# A minibinder for a secreted protein from Xanthomonadales

Target, a secreted protein from Xanthomonadales (possibly one domain of it): MATIDSFVPAGSKALDTQRGDLTGAGHSDALVVISPPATGNEKLGEGQPRRVLLLTQNADGSVQKAAENNRIVPCARCGGLAGDPYAFSRVQPGQFTISISGGSRERWADDFTFKYSADKQTWLLDKVVRDLSDTETEQHNTLELTDKDFGTVTFQDFDPVTLKKVAALDEAGAQKQN

Starting binder: MEYPKIYEFEVEYKGKLYPILAEIDEDNEATITIEGGDDLPVDILIVDLDNPDDIGDVPRFLFYKIMKAIRRLQNQ

Here is the predicted structure of the unmutated complex.
Amino acid sequence: MATIDSFVPAGSKALDTQRGDLTGAGHSDALVVISPPATGNEKLGEGQPRRVLLLTQNADGSVQKAAENNRIVPCARCGGLAGDPYAFSRVQPGQFTISISGGSRERWADDFTFKYSADKQTWLLDKVVRDLSDTETEQHNTLELTDKDFGTVTFQDFDPVTLKKVAALDEAGAQKQN
Amino acid sequence: MEYPKIYEFEVEYKGKLYPILAEIDEDNEATITIEGGDDLPVDILIVDLDNPDDIGDVPRFLFYKIMKAIRRLQNQ
């Protein structure tokens, strides 16, 4: 019988495990964020991205891998001076949200919400909220995206690089650097 | 194990370190106190850790740092 731990490769760590009902069918599913082994030599901006696994419970109580993505959660050192960009995830019946953040003087934060589609038997990107703020000037911009902006995108195929970016902060912020 | 479960940690926000006290009850609801937070819009949060989407007036990046720390501690 496969358990959650059996999906974490030797040398990797389960950075986060969120138990809940990923499909809305009332099962005990799990979202697992897996951090690959560190080599010890990673510089800022270097490293492998994390894997996000969606594990669904079978009728016999075992779990199976229903989907995965290795593009949503950046590497441990890929969040700038703010540190590890992975913040947290949460699961509710038939949906989940992954939150990441990072940056240095300009701070960014993203929420990616996915909902289960019974017709497609998979999770589709439902909503994205992107924030960009300047910690010195307190300027900020927020961008909310829906399927009208990104179309139909499965969790497994999703790559945040393809999304519309938050509008750049005001030119006044750049001039203040002088 | 008895409730509340208590976690203490620090978070940095806008160059200042804030000691955080998180008290988590049996329903996974956290009462989060931000010590020295009188310069913030909010210095006490009540958060359902199973559905932490209503952050009120707390700065979003500060909330993300607090949740990140709590979840790391809960996973140990």
């Amino acid at each position: 019988m496969a358990t959650i731990d059996s999906f974490v490769p030797a040398g990797s760590k389960a950075l986060d495990t969120q138990r809940g009902d990923l499909t809305g069918a009332g099962h005990s599913d799990a979202l697992v964020v897996i951090s690959p082994p560190a080599t010890g030599n990673e510089k800022l901006g270097e490293g492998q991205p994390r894997r996000v696994l969606l594990l669904t419970q079978n009728a016999d109580g075992s779990v199976q891998k229903a989907a995965e993505n290795n593009r949503i959660v950046p590497c441990a050192r890929c969040g700038g001076l703010a540190g590890d960009p992975y913040a947290f995830s949460r699961v509710q019946p038939g949906q989940f949200t992954i939150s990441i953040s990072g940056g240095s003087r300009e701070r960014w934060a993203d929420d990616f919400t996915f909902k289960y589609s019974a017709d497609k038997q998979t999770w589709l990107l439902d909503k994205v909220v992107r924030d960009l703020s300047d910690t010195e000037t307190e300027q900020h911009n927020t961008l909310e995206l829906t399927d009208k902006d990104f179309g139909t995108v499965t969790f497994q195929d999703f790559d945040p690089v393809t999304l519309k970016k938050v509008a750049a902060l005001d030119e006044a912020g750049a001039q203040k650097q002088n | 194990m008895e409730y509340p479960k208590i976690y203490e940690f620090e978070v940095e926000y806008k160059g200042k370190l804030y000691p955080i006290l998180a008290e988590i009850d049996e329903d996974n609801e956290a009462t989060i106190t931000i010590e020295g937070g009188d310069d913030l819009p909010v210095d006490i949060l009540i958060v359902d850790l199973d559905n932490p989407d209503d952050i009120g007036d707390v700065p979003r990046f500060l909330f993300y740092k607090i949740m990140k720390a709590i979840r790391r501690l809960q996973n140990q």

However plausible they seem, all the structures and binding effects described here were computed, not measured.

## The helix and the target's strands

With the binder's phenylalanine 61 changed to tryptophan, the complex was predicted to form more readily. On the binder's helix, phenylalanine had packed against target Arg107, Trp108, Ala109 and Ser133; tryptophan kept Arg107 and reached Thr135, perhaps because its larger ring could span strand and loop. Binder Tyr13 also gained a hydrogen bond to target Glu138, while binder Arg60 lost its salt bridge to Asp131. This variant became the parent.

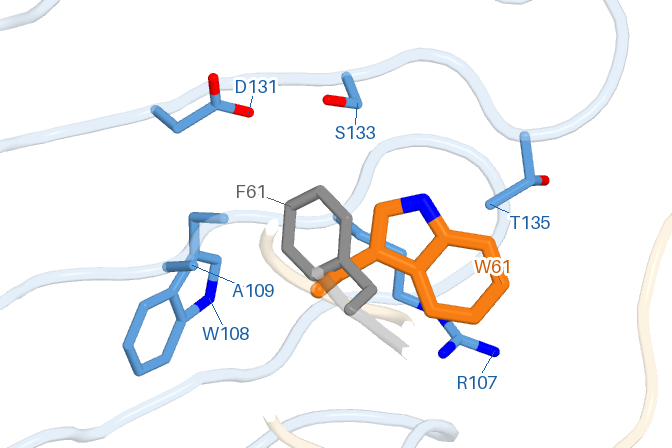
Phenylalanine 61 to tryptophan near target Arg107 and Thr135, with the old side chain gray, the new one orange and target residues blue. Only one of the repeated predictions is pictured each time, with dashes for its possible hydrogen bonds; the text counts only contacts that most of the models share.

When asparagine 51 to serine and arginine 60 to glutamine were introduced, the predicted verdict was severe impairment. In the parent, loop residue Asn51 had hydrogen-bonded to target Arg90, and helix residue Arg60 had formed a salt bridge with target Asp111. Glutamine cannot supply that charge, but the variant had no reliable pose, and either substitution could have been responsible.

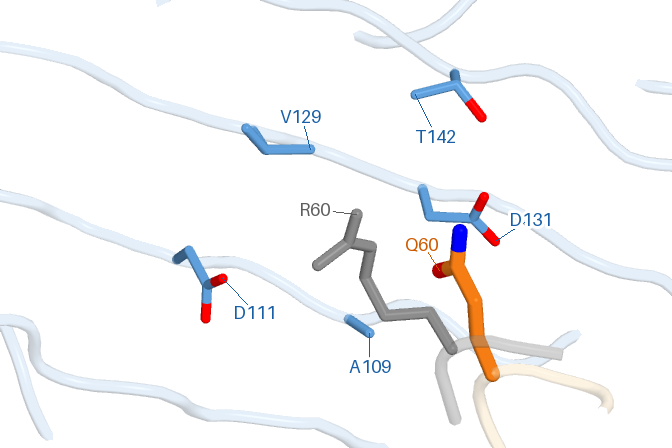
Arginine 60 to glutamine, overlaid on the parent's pose, near target Asp111 and Asp131.

Together, aspartate 53 to glutamate, tyrosine 64 to phenylalanine and arginine 71 to histidine pushed predicted binding far downward. Loop residue Asp53 had only grazed target Arg90, whereas on the helix Tyr64 had hydrogen-bonded to target Asp111 and Arg71 to the backbone of Ser89. Losing the tyrosine hydroxyl or the arginine's reach may have mattered, although no dependable pose emerged.

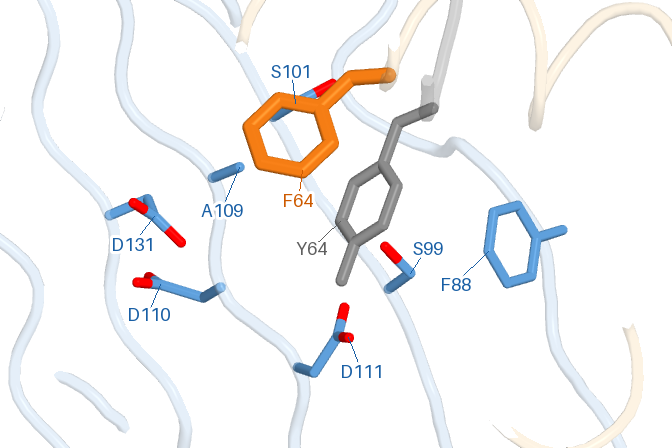
Tyrosine 64 to phenylalanine near target Phe88, Ser99 and Asp111.

With arginine 60 to alanine and arginine 71 to tyrosine, the complex was expected to form much less readily, and its arrangement was uncertain. Besides their polar contacts, these helix arginines had provided packing: Arg60 against target Ala109 and Asp131, Arg71 against Phe88. Neither replacement offers a long, flexible chain with a charged tip.

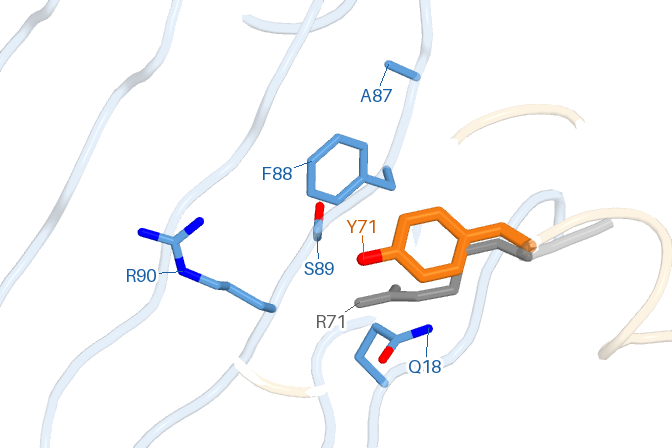
Arginine 71 to tyrosine, overlaid on the parent's pose, near target Phe88 and Ser89.

For arginine 71 to lysine with asparagine 75 to histidine, the computed verdict was heavy impairment, again without a trustworthy pose. Lysine kept the charge but lacked arginine's flat, multi-donor head, which may suit the site beside target Phe88 and Ser89. Asn75, at the helix end, had hardly reached target Asp16, but its replacement could also have contributed.

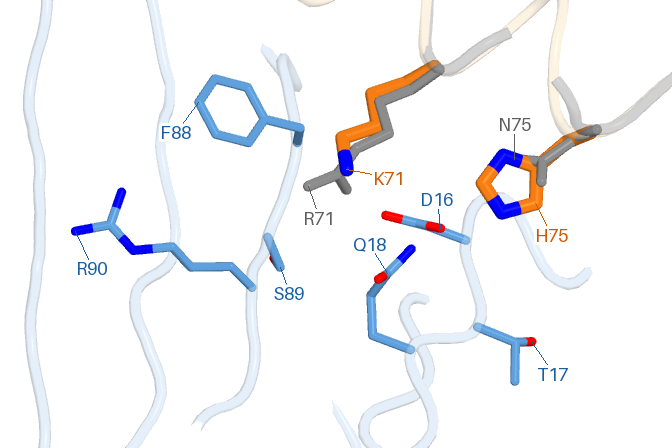
Arginine 71 to lysine and asparagine 75 to histidine, overlaid on the parent's pose, near target Asp16, Phe88 and Ser89.

## Around target Phe88 and Arg90

On its own, aspartate 53 to serine drove predicted binding sharply downward and left the binder's placement unresolved. This loop aspartate had made only marginal contact with target Arg90 in the parent. It had formed a salt bridge there in the starting design, however, so a negative charge near that arginine may have been useful.

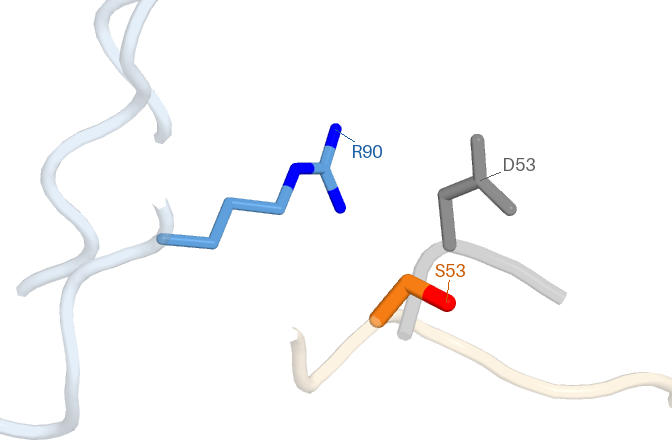
Aspartate 53 to serine near target Arg90.

Once the binder underwent tyrosine 64 to serine, its modelled complex formed far less readily, with no convincing pose. From the helix, tyrosine had covered target Phe88, Ser99, Ser101 and Ala109 while hydrogen-bonding to Asp111. Serine retained a hydroxyl but was probably too short to fill the space or reach the aspartate.

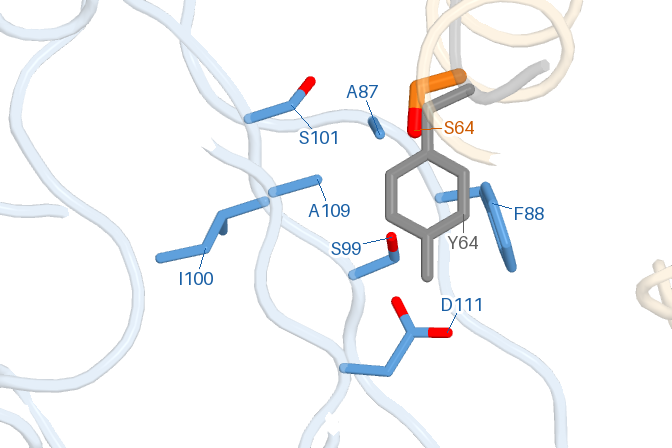
Tyrosine 64 to serine near target Phe88, Ala109 and Asp111.

## The binder's sheet and the edges of the interface

When threonine 31 to valine was introduced, the predicted result was a large impairment. Neither side chain, on the binder's third strand, made steady contact with the target, so the contacts offered no explanation.

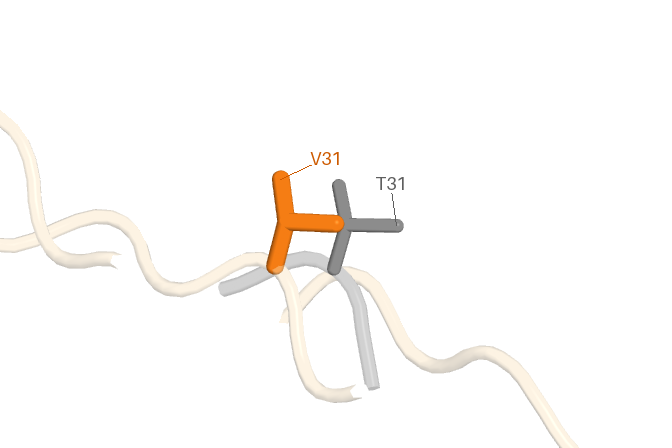
Threonine 31 to valine, with no target residue close enough to draw.

Asparagine 51 to tyrosine plus tryptophan 61 to tyrosine sent computed binding steeply downward. Loop residue 51 traded its hydrogen bond to target Arg90 for packing on Gln92. On the helix, Tyr61 left target Thr135, packed against Ala82, Ser101 and Arg107, and hydrogen-bonded to that arginine. Binder Tyr13 lost its bond to Glu138. The new contacts apparently did not compensate, though neither substitution was tested alone.

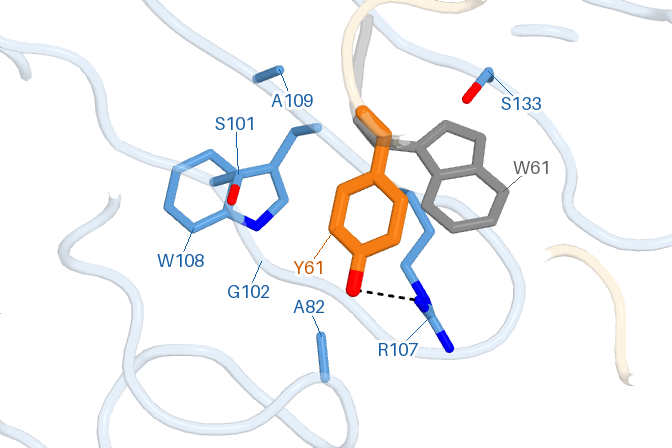
Tryptophan 61 to tyrosine near target Ala82, Ser101 and Arg107.

With proline 52 changed to aspartate, the complex was predicted to form much less readily and could not be placed reliably. This loop proline had rested against target Phe88 and Arg90. Aspartate might have complemented the arginine, but it gave up a nonpolar ring and a backbone constraint, either of which could have been important.

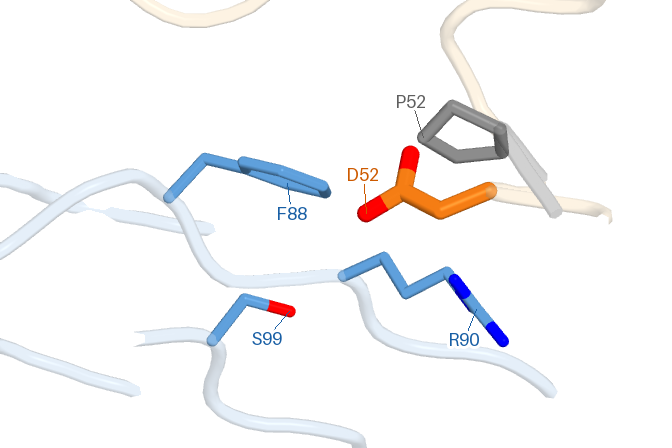
Proline 52 to aspartate, overlaid on the parent's pose, near target Phe88 and Arg90.

The computed verdict on lysine 14 to glutamine was major impairment, with the pose in doubt. From a binder loop, lysine had packed against target Glu138 and formed a salt bridge with it. Neutral glutamine could not reproduce that pairing, suggesting that charge mattered at this edge.

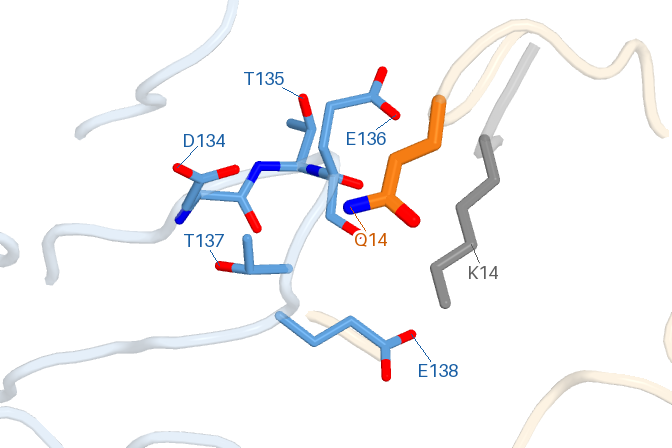
Lysine 14 to glutamine, overlaid on the parent's pose, near target Thr135 and Glu138.

Threonine 31 to valine, isoleucine 44 to leucine and lysine 65 to glutamine together pushed predicted binding upward. Strand positions 31 and 44 made no steady target contact before or after. On the helix, Lys65 had sat near the like-charged target Arg107, whereas Gln65 hydrogen-bonded to target Ser101. Binder Trp61 exchanged Thr135 for contacts with Ala82 and the Gly102 backbone, and Lys14 moved its packing from Glu138 to Thr135.

Relief of repulsion was a plausible explanation, but no variant isolated it. Valine 31 had fared badly alone, so its effect seemed to depend on context. All three substitutions passed into the new parent.

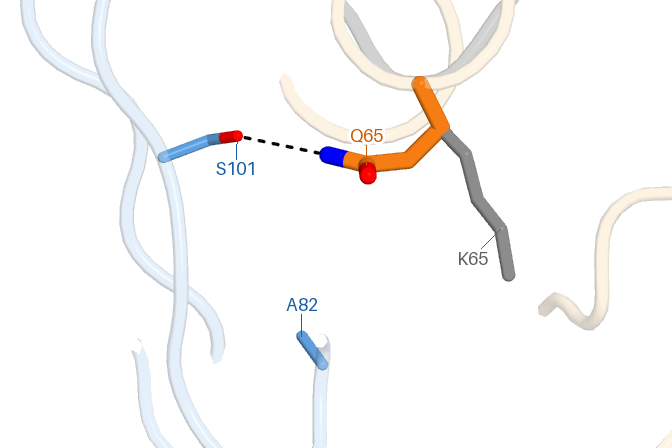
Lysine 65 to glutamine near target Ala82 and Ser101.

## The helix and the target's acidic residues

With lysine 14 to serine and lysine 68 to valine, the complex was expected to form far less readily. Loop residue 14 replaced packing on target Thr135 with a hydrogen bond to its backbone. On the helix, Val68 still touched target Ala87 but could not keep lysine's hydrogen bond to the Asp84 backbone. Binder Arg71 also lost Phe88 and Ser89, so the damage may have extended beyond the substituted sites.

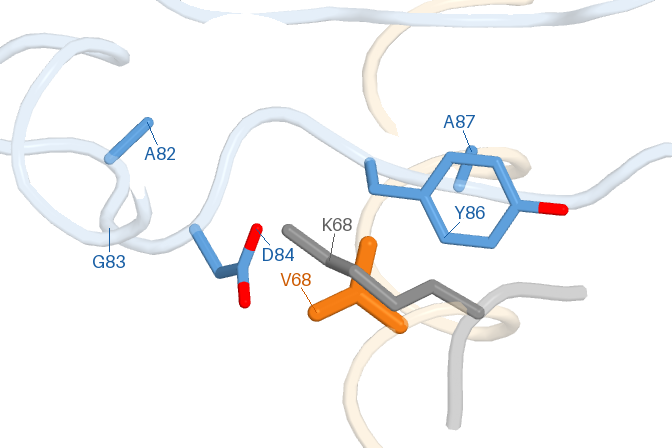
Lysine 68 to valine near target Asp84 and Ala87.

When arginine 60 to histidine was introduced alone, the predicted verdict was severe impairment, and no credible pose remained. Shorter and mostly neutral, histidine was poorly suited to replace the salt bridge to target Asp111 or the packing on Ala109 and Asp131. The glutamine and alanine variants had pointed the same way.

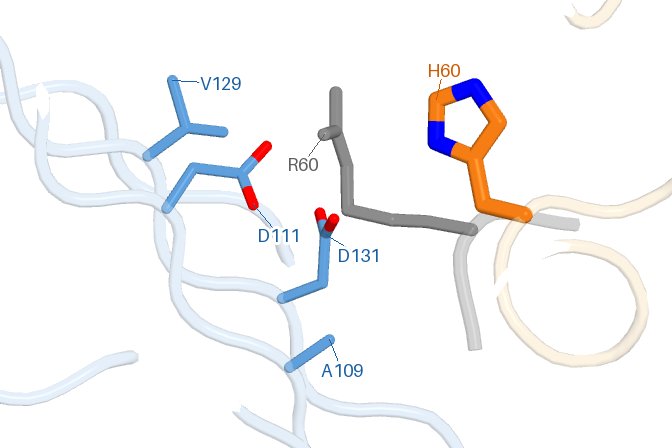
Arginine 60 to histidine near target Ala109, Asp111 and Asp131.

Aspartate 50 to proline, lysine 68 to valine and arginine 72 to valine pushed modelled binding far downward. The pose shifted, and loop residue 50 exchanged a backbone hydrogen bond to target Gln92 for one to Arg90, also packing on Phe88 and Arg90. On the helix, Val68 again lost the Asp84 backbone bond. Val72 made no steady contact, where arginine had formed a salt bridge with target Asp84 and hydrogen bonds to the Tyr86 and Ala87 backbones. Added packing apparently could not offset this lost polar network.

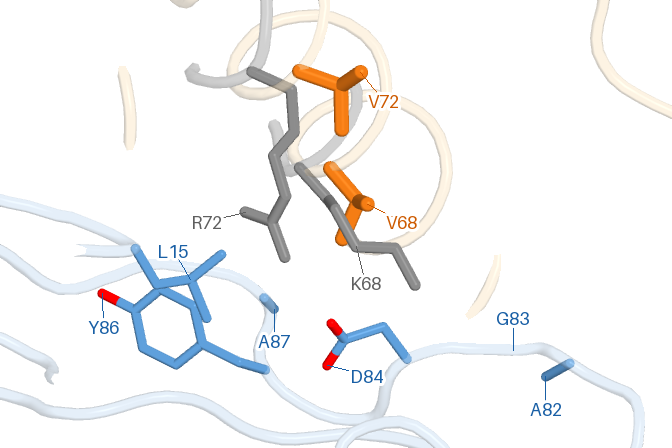
Lysine 68 to valine and arginine 72 to valine near target Asp84, Tyr86 and Ala87.

## Packing at the interface and away from it

After asparagine 51 to valine and methionine 67 to tyrosine, the predicted complex formed much less readily. Loop residue 51, previously packed on target Gln92, now merely brushed it and Arg90. Helix residue 67 stayed on target Phe88, but binder Pro52 lost that contact. The rigid tyrosine may have crowded a site that suited flexible methionine, though the valine's share was unknown.

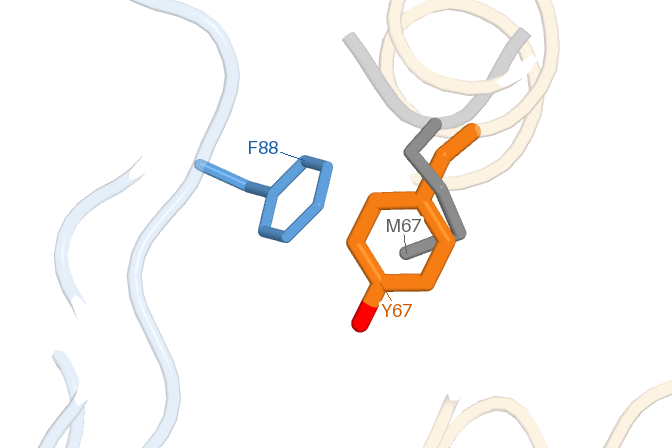
Methionine 67 to tyrosine beside target Phe88.

For isoleucine 20 to alanine with isoleucine 55 to phenylalanine, the predicted verdict was improvement. Neither position, on the second strand and in a loop respectively, touched the target steadily before or after. Elsewhere, binder Tyr13 hydrogen-bonded to target Glu138 again, Asn75 gained a bond to Asp16, and Trp61 returned to Thr135 from Ala82 and Gly102. Gln65 lost its bond to Ser101. Repacking within the binder may have adjusted its fit, but the contacts did not establish a cause. Both substitutions were kept.

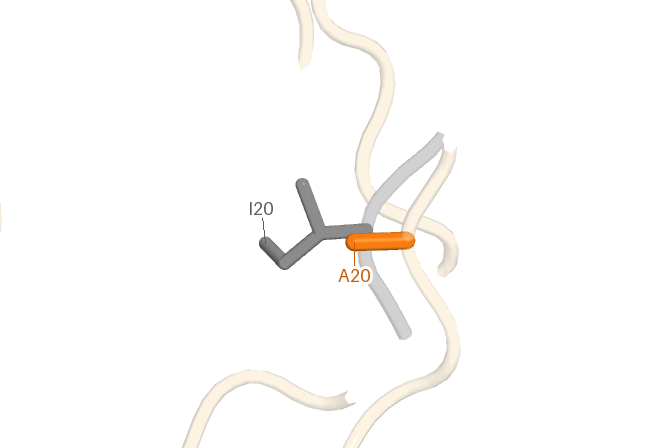
Isoleucine 20 to alanine, with no target residue close enough to draw.

## What the target asks of a binder

That variant was the best overall, with a confidently modelled interface and predicted binding far better than the starting design's. It carried Ala20, Val31, Leu44, Phe55, Trp61 and Gln65.

Final binder: MEYPKIYEFEVEYKGKLYPALAEIDEDNEAVITIEGGDDLPVDLLIVDLDNPDDFGDVPRWLFYQIMKAIRRLQNQ

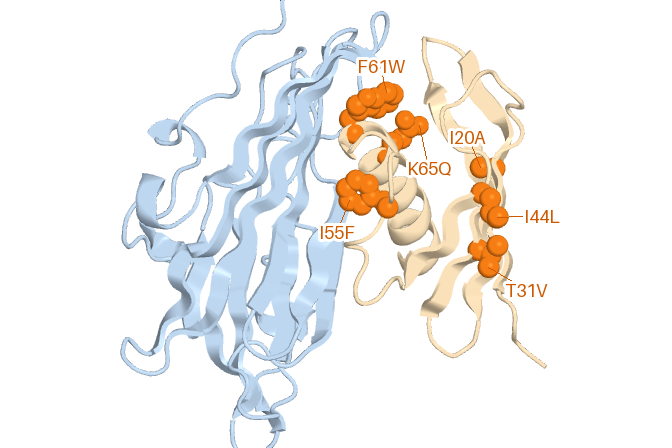
The final complex, with the target pale blue, the binder pale orange and side chains that differ from the start as orange spheres.

The predictions favored a helix presenting large aromatics: tyrosine at 64, covering target Phe88 and Ala109 and bonding to Asp111, and tryptophan at 61 against Arg107. Around them they favored long, basic side chains: Arg60 for target Asp111, Lys68 and Arg72 for the Asp84 region, and Arg71 for Phe88 and the Ser89 backbone. Support for 68, 71 and 72, as for keeping Met67 and Asn51, came only from combined substitutions. In the binder's loops, single substitutions supported Lys14 opposite target Glu138, Pro52 against Phe88 and Asp53 near Arg90.

The predictions argued against shortening or neutralizing these anchors, and more tentatively against a positive charge at 65 beside target Arg107. Substitutions away from the interface appeared in both better and worse variants, and were best judged in combination.